Minibinder design against RimI

The target was ribosomal protein S18 acetylase RimI from Actinomycetes.

Target sequence: MPAEHDPRLVTLRPVTLDDAEAYVRCHVDCLTETYAAIMPPAFAEQHRQAIPDTVAQTRAAWAAADEQPEPRTHAWLARDPDGEVVGVVRSGPGTQDWERALGAPPTDVGWQLHHLYTRARTHGTGLGRRLLDAAVGDHATYLWILDGNPRADRFYRRHGFAPDGGTLTCGPSWFHRPMYRLVRPPAR

Starting binder sequence: MDEILNYNLFDILDSEEYNAERKVDKKTGNIYYLIRKADGSGEDEVYVLKIYGEFYVLEKRKK

Predicted starting complex, target first:
């Protein structure tokens, strides 16, 4: 029987190499949960099929970052008391190569929230805010949000993000869906 | 016009019209696919499916 958890019992920490598979699986589970209503079943299935490659790429990226005294990309995860990963977040410099490939309009904001997801069973517990704060700190930050995701839009607007007018169209893995950019100025 | 450039990922991966050859970029370790017609027609028409984590980008290869 899965335990119901007090959100204060969820622990956050920076990732280690041993976390890569659990991180990736949580990320894919969250994509499934988040987009089930607006994406065809093939969306989730293809991301699940890509897990072994994604784990390998993630482990390689984290190993390379571990060789740097001040790594530029930061990833965190959250674990519940049973040890399951229930939240993932990554941040770092924009502009990423995929943004350039898709023709993203320019921005002066240099820090990007790459992704932030929490399992549906943890929604409404403050976990998303905790992960956002860990990843973003005081940086002026931008992110991309898929059109048709009102839960995410409300969350980011509540936390000080606002649209800057930037848009792009995704490629085939996101079924050519439009995205729009949100920006938050730096904290004091 | 090349209709494959508008395919979603499911159409590309399940296509009987095209073959996708998995490659690894030796400099970066990144995975990409070279995509050609399965019947061999249009032999100089090659597409590249580049993988940036969850964001895939399909481009026609420039000669």
């Amino acid at each position: 029987m899965p335990a119901e958890h007090d959100p204060r019992l969820v622990t956050l920490r920076p990732v280690t190499l041993d976390d890569a598979e659990a991180y990736v699986r949580c990320h894919v589970d969250c994509l499934t949960e988040t987009y089930a209503a607006i994406m065809p079943p093939a969306f989730a299935e293809q991301h699940r099929q890509a897990i072994p490659d994604t784990v390998a790429q993630t482990r390689a990226a984290w190993a390379a970052a571990d060789e740097q005294p001040e790594p530029r990309t930061h990833a965190w995860l959250a674990r519940d008391p049973d040890g399951e990963v229930v939240g993932v977040v990554r941040s770092g410099p924009g502009t990423q190569d995929w943004e350039r490939a898709l023709g993203a309009p320019p921005t002066d904001v240099g820090w990007q929230l790459h992704h932030l997801y929490t399992r549906a069973r943890t929604h409404g517990t403050g976990l998303g805010r905790r992960l956002l704060d860990a990843a973003v700190g005081d940086h002026a930050t931008y992110l991309w949000i898929l059109d048709g995701n009102p839960r995410a839009d409300r969350f980011y607007r509540r936390h000080g993000f606002a649209p800057d007018g930037g848009t792009l169209t995704c490629g085939p893995s996101w079924f050519h869906r439009p995205m729009y950019r949100l920006v938050r100025p730096p904290a004091r | 016009m090349d209709e494959i450039l508008n395919y979603n990922l499911f159409d590309i991966l399940d296509s009987e019209e095209y073959n996708a050859e998995r490659k690894v970029d030796k400099k970066t370790g990144n995975i990409y696919y070279l995509i050609r017609k399965a019947d061999g027609s249009g032999e100089d028409e090659v597409y590249v499916l580049k993988i940036y984590g969850e964001f895939y980008v399909l481009e026609k290869r420039k000669k």

All structures and binding outcomes described here were predicted by computation, and none was measured.

Candidate 1. Relative to the starting design, E54F made the binder a far better predicted binder of RimI. In a binder loop, Glu54 had rested against target Trp174 and made backbone hydrogen bonds to Ser173 and Trp174. Phe54 kept those bonds and reached the target's helical residues His27, Val28, Leu31 and His47. This largely nonpolar pocket probably suited an aromatic ring better than a carboxylate, which is costly to bury. The candidate became the working design.

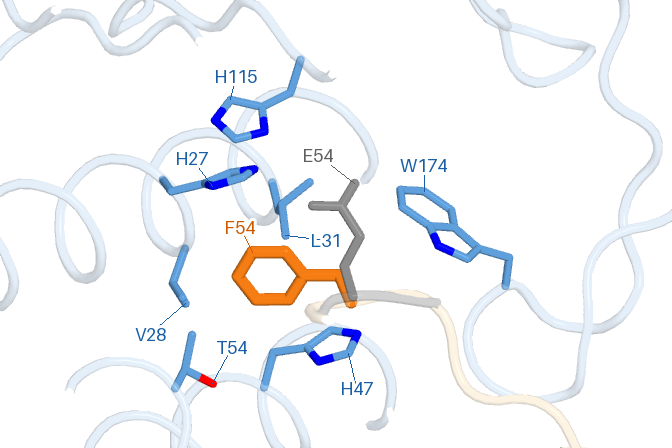
E54F among target His27, Val28, Leu31, His47 and Trp174, with the old side chain gray, the new one orange and target residues blue. In every panel, a dashed line is a polar contact in that particular model; the discussion ignores those that don't recur across predictions.

Candidate 2. N8D, compared with the working design, was predicted to reduce affinity. Binder loop residue 8 lay against target Phe175 as either Asn or Asp, so the contacts did not explain the loss. A negative charge may have been less welcome than a neutral amide beside that ring. Asn8 stayed.

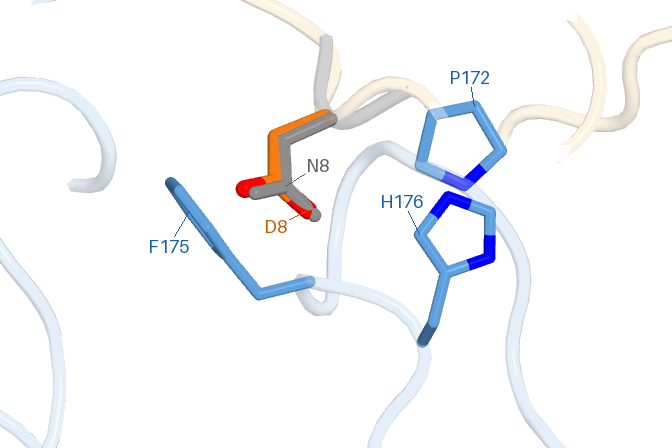
N8D near target Pro172, Phe175 and His176.

Candidate 3. Variant F55L was classed as strongly affinity-lowering in the prediction. Phe55, on the binder's fourth strand, had nestled against target Trp98, Trp174 and Met179, but with leucine the complex could not be modelled reliably. Leucine is hydrophobic too, which suggested that the size or flat shape of the ring mattered between the tryptophans. Phe55 was retained.

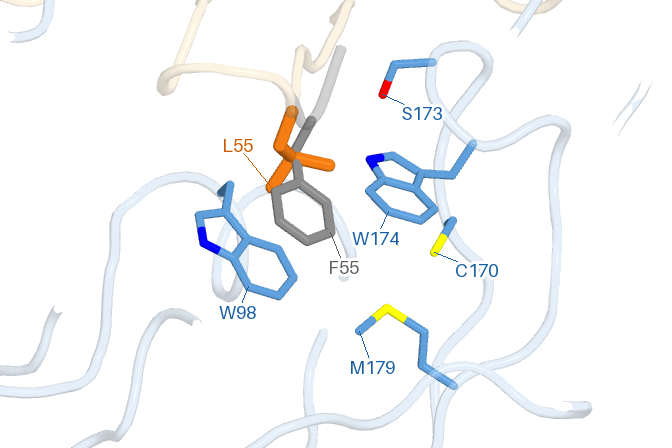
F55L with target Trp98, Cys170, Trp174 and Met179.

Candidate 4. F55I gave a poorer predicted binder than the working design. Ile55 still met target Trp98 and also touched Cys170, but it lacked the phenylalanine's contacts with Trp174 and Met179. A smaller aliphatic group again seemed unable to fill the site, although the contacts did not show why isoleucine fared less badly than leucine. The mutation was dropped.

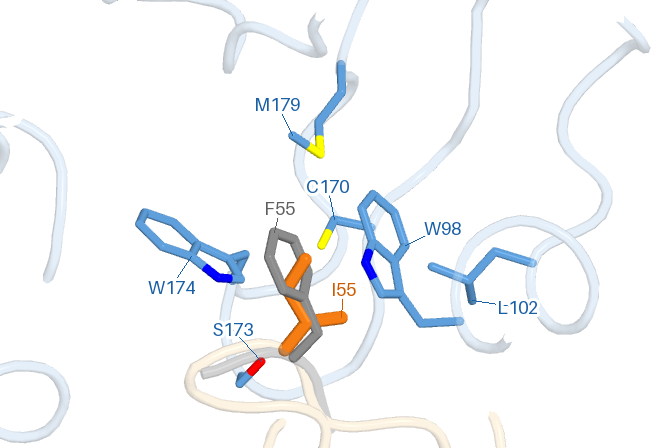
F55I with target Trp98, Cys170, Trp174 and Met179.

Candidate 5. N6D with Y7I was predicted to weaken binding. Binder loop residues Asn6 and Tyr7 had each made a backbone hydrogen bond to target His176, whereas Asp6 only grazed His176 and Ile7 only grazed Pro172. Binder Asn8 also left target Phe175, and binder Leu9 lost both Gln46 and its backbone bond to Pro172. New contacts from binder Phe10 to target Gln49 and from binder Tyr56 to Pro172 apparently did not compensate for the loosened loop. Neither mutation was kept.

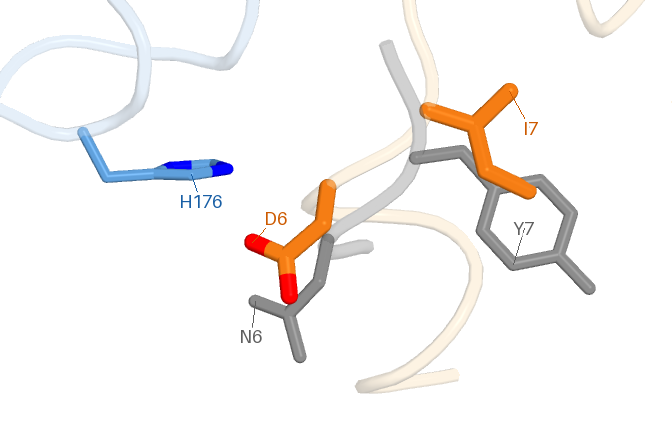
N6D and Y7I near target His176, with the old binder laid onto the new pose.

Candidate 6. The variant carrying Y52R and F55W was rated sharply affinity-lowering by the prediction, which found no dependable binding mode. Tyr52, on the binder's third strand, had leaned on target Asp97 and Trp98, and binder Phe55 had shared Trp98. Arginine removed one ring and tryptophan may have overfilled the neighbouring site, but the two effects could not be separated. The pair was discarded.

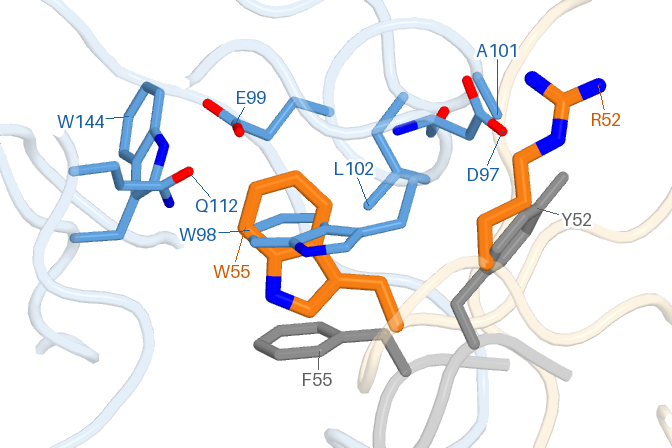
Y52R and F55W near target Asp97, Trp98, Ala101 and Leu102, with the variant laid onto the earlier design's pose.

Candidate 7. Relative to the working design, F54E with F55M produced a far poorer predicted binder, with no trustworthy placement on the target. Restoring Glu54 removed the ring from the pocket by target His27, Val28, Leu31 and His47, while Met55 put a flexible chain where a ring had met Trp98 and Trp174. The starting design had docked with Glu54, so the methionine probably added to the damage. Both phenylalanines stayed.

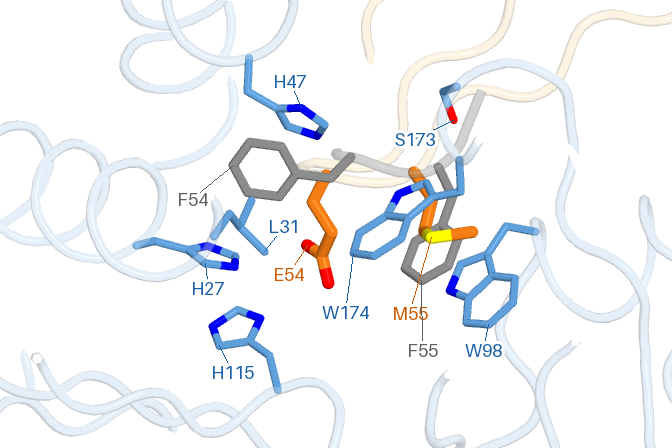
F54E and F55M with target His27, Leu31, His47, Trp98 and Trp174.

Candidate 8. L9S with V57A was predicted to reduce affinity greatly, and the binder's position became uncertain. Leu9, in the binder's first helix, had touched target Gln46, Pro172 and Ser173 and bonded backbone to backbone with Pro172. Val57, on the binder's fourth strand, had covered target Ala101 and Leu102. A polar serine beside the proline or lost hydrophobic cover at position 57 could each have been responsible. Neither was adopted.

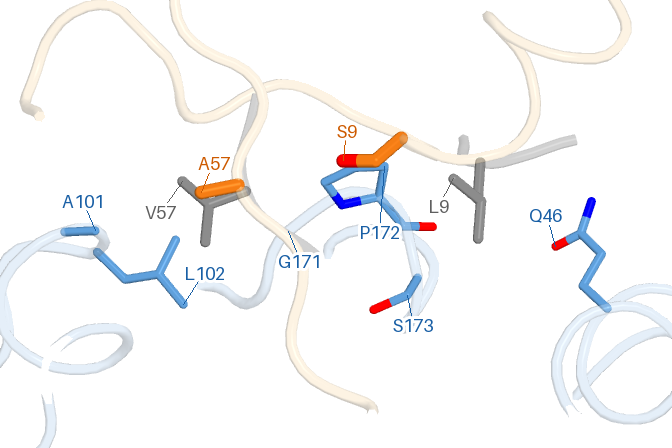
L9S and V57A with target Gln46, Ala101, Leu102, Pro172 and Ser173, the variant laid onto the earlier design's pose.

Candidate 9. Variant Y52V was computed to be strongly affinity-lowering, with no credible bound arrangement. Valine is generally comfortable in a strand, but it was probably too short to replace binder Tyr52 against target Asp97 and Trp98. As a lone mutation, it showed how much the predicted complex depended on this side chain. Tyr52 was retained.

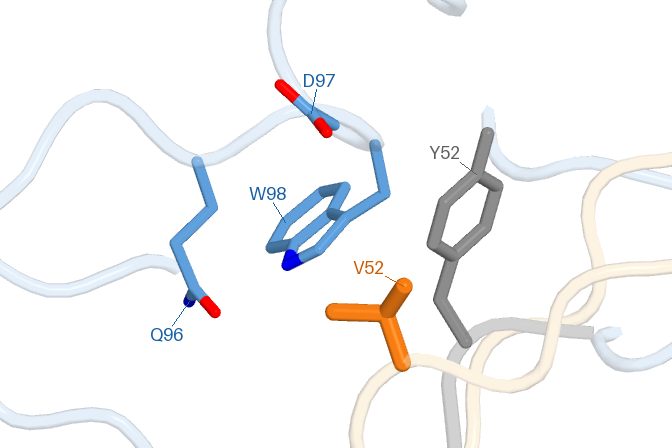
Y52V beside target Gln96, Asp97 and Trp98.

Candidate 10. Y7R with F54R made the binder a much poorer predicted partner for RimI, and no reliable complex emerged. Binder Tyr7 had held target His176 through a backbone bond, which another residue could in principle supply. Arg54, however, put a charge where a ring had filled the pocket at target Val28 and Leu31. That made it the likelier cause, though it was not tested alone. The working design was unchanged.

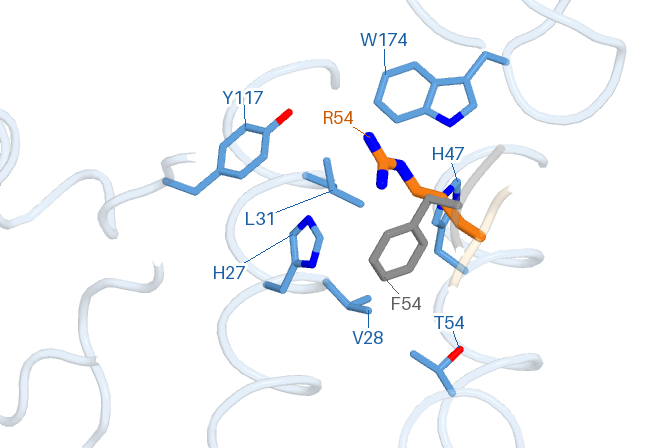
F54R among target His27, Val28, Leu31, His47 and Trp174.

Candidate 11. L5H with Y56Q, compared with the working design, was predicted to lower affinity substantially. In the binder loop, His5 made a backbone bond to target His176, which Leu5 had only brushed, but Asn6 and Tyr7 lost theirs and Asn8 moved from target Phe175 to Pro172. On the fourth strand, Gln56 kept the tyrosine's contact and backbone bond with target Ser173. Binder Phe10 gained target Gln49, and binder Phe54 gained target Thr54. The shifted loop or the missing ring at position 56 may have caused the loss, and both mutations were dropped.

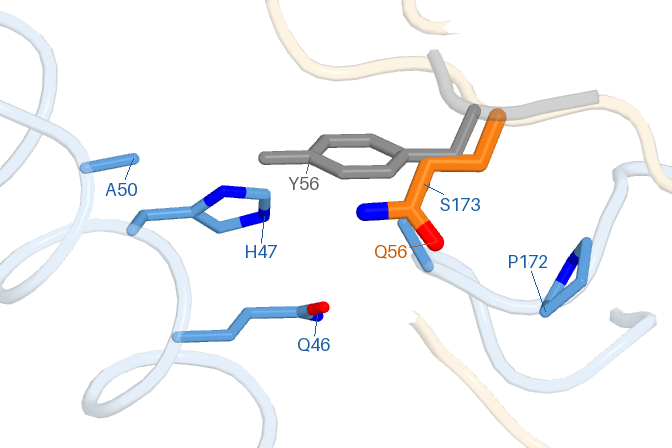
Y56Q with target Gln46, His47, Ala50, Pro172 and Ser173.

Candidate 12. The variant combining F10Y and D14N was predicted to be affinity-enhancing. Both mutations lay in the binder's first helix. Tyr10 sat against target Ala42 as Phe10 had, and residue 14 made no lasting contact with the target in either form. The only gain was elsewhere, between binder Phe54 and target Thr54, so the contacts explained little. The added hydroxyl or the removed negative charge might have helped. Both were carried into the working design.

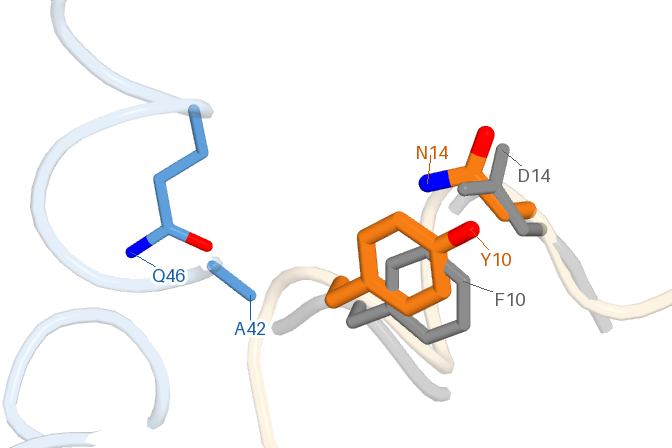
F10Y and D14N, shown with target Ala42 and Gln46.

Candidate 13. L49P with L58Y yielded a far poorer predicted binder than the working design, with no well-defined docking position. The two leucines, on the binder's third and fourth strands, had only skimmed target Pro172. Proline lacks the backbone NH used in strand pairing and may have disturbed the binder's sheet, while tyrosine may have crowded Pro172. Both leucines stayed.

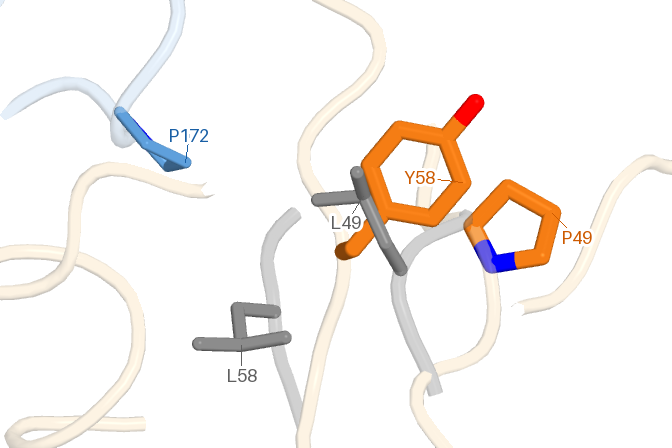
L49P and L58Y near target Pro172, with the variant laid onto the earlier design's pose.

Candidate 14. L9D with I51V was predicted to reduce affinity severely, leaving the complex unresolved. Ile51, on the binder's third strand, had made only glancing contact with target Gln57, and valine was a conservative replacement. Asp9 was the stronger suspect, because it brought a charge to the spot where binder Leu9 had pressed against target Pro172 and bonded to its backbone. Neither mutation was kept.

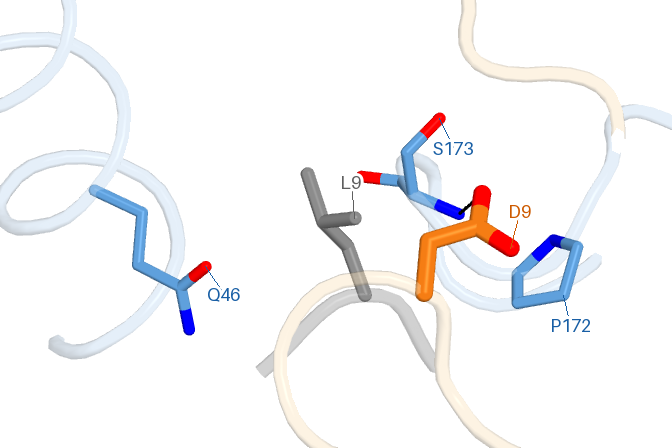
L9D with target Gln46, Pro172 and Ser173.

Candidate 15. The variant with L5S and N8L was classed as affinity-lowering in the prediction. Binder Leu8 kept target Phe175 and added Ala42, and binder Ser5 formed a backbone bond to His176, which Leu5 had scarcely reached. However, binder Asn6 and Tyr7 lost their bonds to His176, and binder Leu9 lost its bond to Pro172. As in candidate 11, a new bond from position 5 came with a loss of the loop's original anchoring, apparently a poor trade. The pair was set aside.

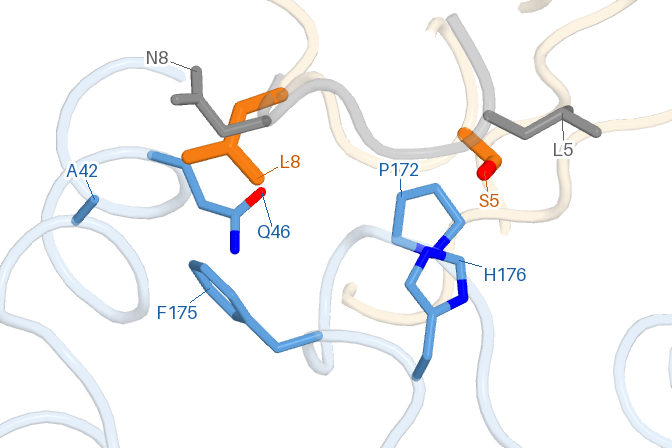
L5S and N8L with target Ala42, Pro172, Phe175 and His176, the old binder laid onto the new pose.

Candidate 16. Relative to the working design, N6K with L9A made the binder a better predicted binder of RimI. Lys6 preserved the backbone bond to target His176. Ala9 kept the backbone bond to target Pro172 and the contacts with Pro172 and Ser173, but gave up Gln46. Binder Tyr56 now lay against Gln46 and hydrogen-bonded to it, and binder Tyr10 reached target Glu45. The smaller alanine may have made room for the tyrosines, although the lysine's share was not isolated. Position 9 evidently did not need bulk, so any harm from serine or aspartate there more likely came from polarity. Both mutations joined the working design.

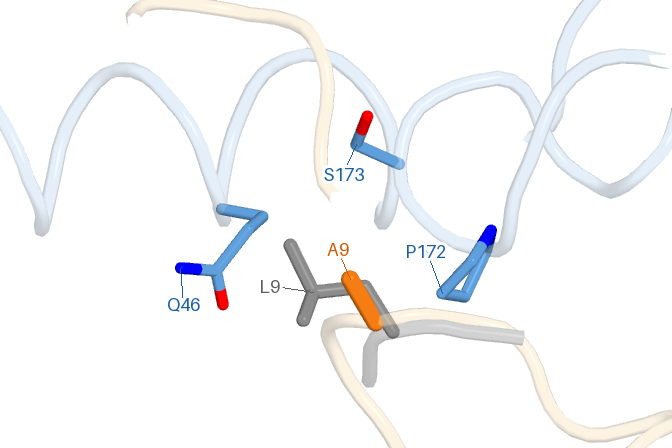
L9A with target Gln46, Pro172 and Ser173.

Candidate 17. Y7R with N30R, compared with the working design, was predicted to leave affinity about the same. Binder Arg7 kept the backbone bond to target His176. On the binder's second strand, Asn30 had brushed target Gln57, and Arg30 brushed both Gln57 and Asp97. Binder Lys6 lost its bond to His176 and binder Phe55 lost a contact with target Cys170, without evident net cost. The tolerance of Arg7 here supported Arg54 as the main problem in candidate 10. The working design was not replaced.

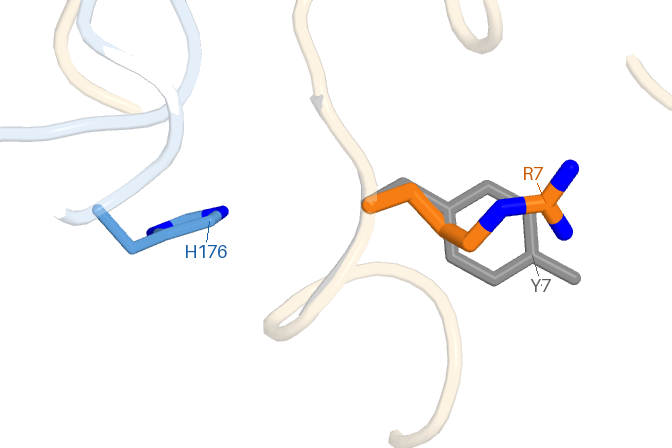
Y7R beside target His176.

Candidate 18. The variant carrying Y7S and L58I was computed to be strongly affinity-lowering, and its binding mode could not be established. Binder Tyr7 had bonded through its backbone to target His176, and binder Leu58 had by then settled against target Pro172. Serine may have left the loop too mobile, or the branching of isoleucine may have spoiled the fit at the proline. Neither was carried forward.

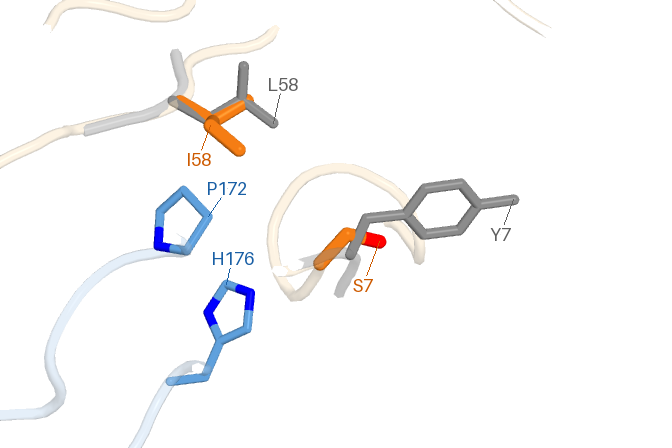
Y7S and L58I near target Pro172 and His176, with the variant laid onto the earlier design's pose.

The best design overall was candidate 16, which carried N6K, L9A, F10Y, D14N and E54F. It was predicted to bind far better than the starting design, and its interface was modelled with confidence.

Final binder sequence: MDEILKYNAYDILNSEEYNAERKVDKKTGNIYYLIRKADGSGEDEVYVLKIYGFFYVLEKRKK

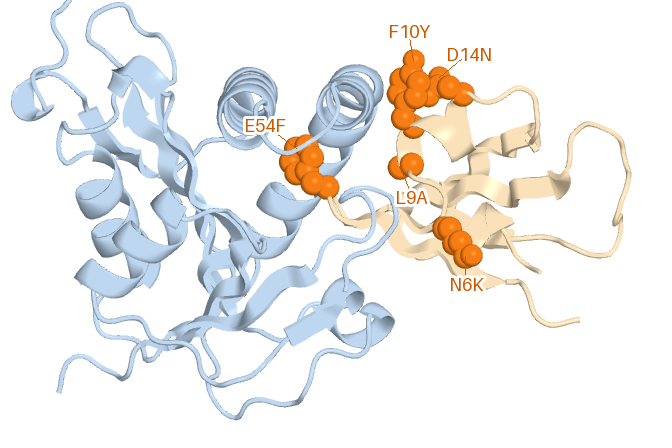
The whole final complex, with the target pale blue, the binder pale orange and the side chains that differ from the start as orange spheres.

The predictions favored an aromatic core on the binder: Phe54 in the target pocket of His27, Val28, Leu31 and His47, Phe55 against Trp98, Trp174 and Met179, and Tyr52 against Asp97 and Trp98. Single mutations supported each of these. Beside the core, the best design placed Tyr56 at target Gln46 and Ser173, Val57 on Ala101 and Leu102, and Leu58 on Pro172, although these were only changed in pairs. Binder Arg22 formed a salt bridge with target Asp53, and binder Ile31 and Ile12 lay against Asp53 and Pro172 respectively, but none was varied.

The predictions also favored backbone hydrogen bonds to the target loop, from binder residues 6 and 7 to His176, from residue 9 to Pro172, from residue 54 to Ser173 and Trp174, and from residue 56 to Ser173. The best arrangement had neutral Asn8, a small nonpolar residue at binder position 9 and a tyrosine at position 10 reaching target Ala42, Glu45 and Gln46. The predictions argued against charge at binder position 54, aspartate at 8 and smaller aliphatic replacements for the rings at 52 and 55. Less certainly, they argued against polar residues at 9, proline in the third strand and changes that pulled residues 6 and 7 off target His176 together.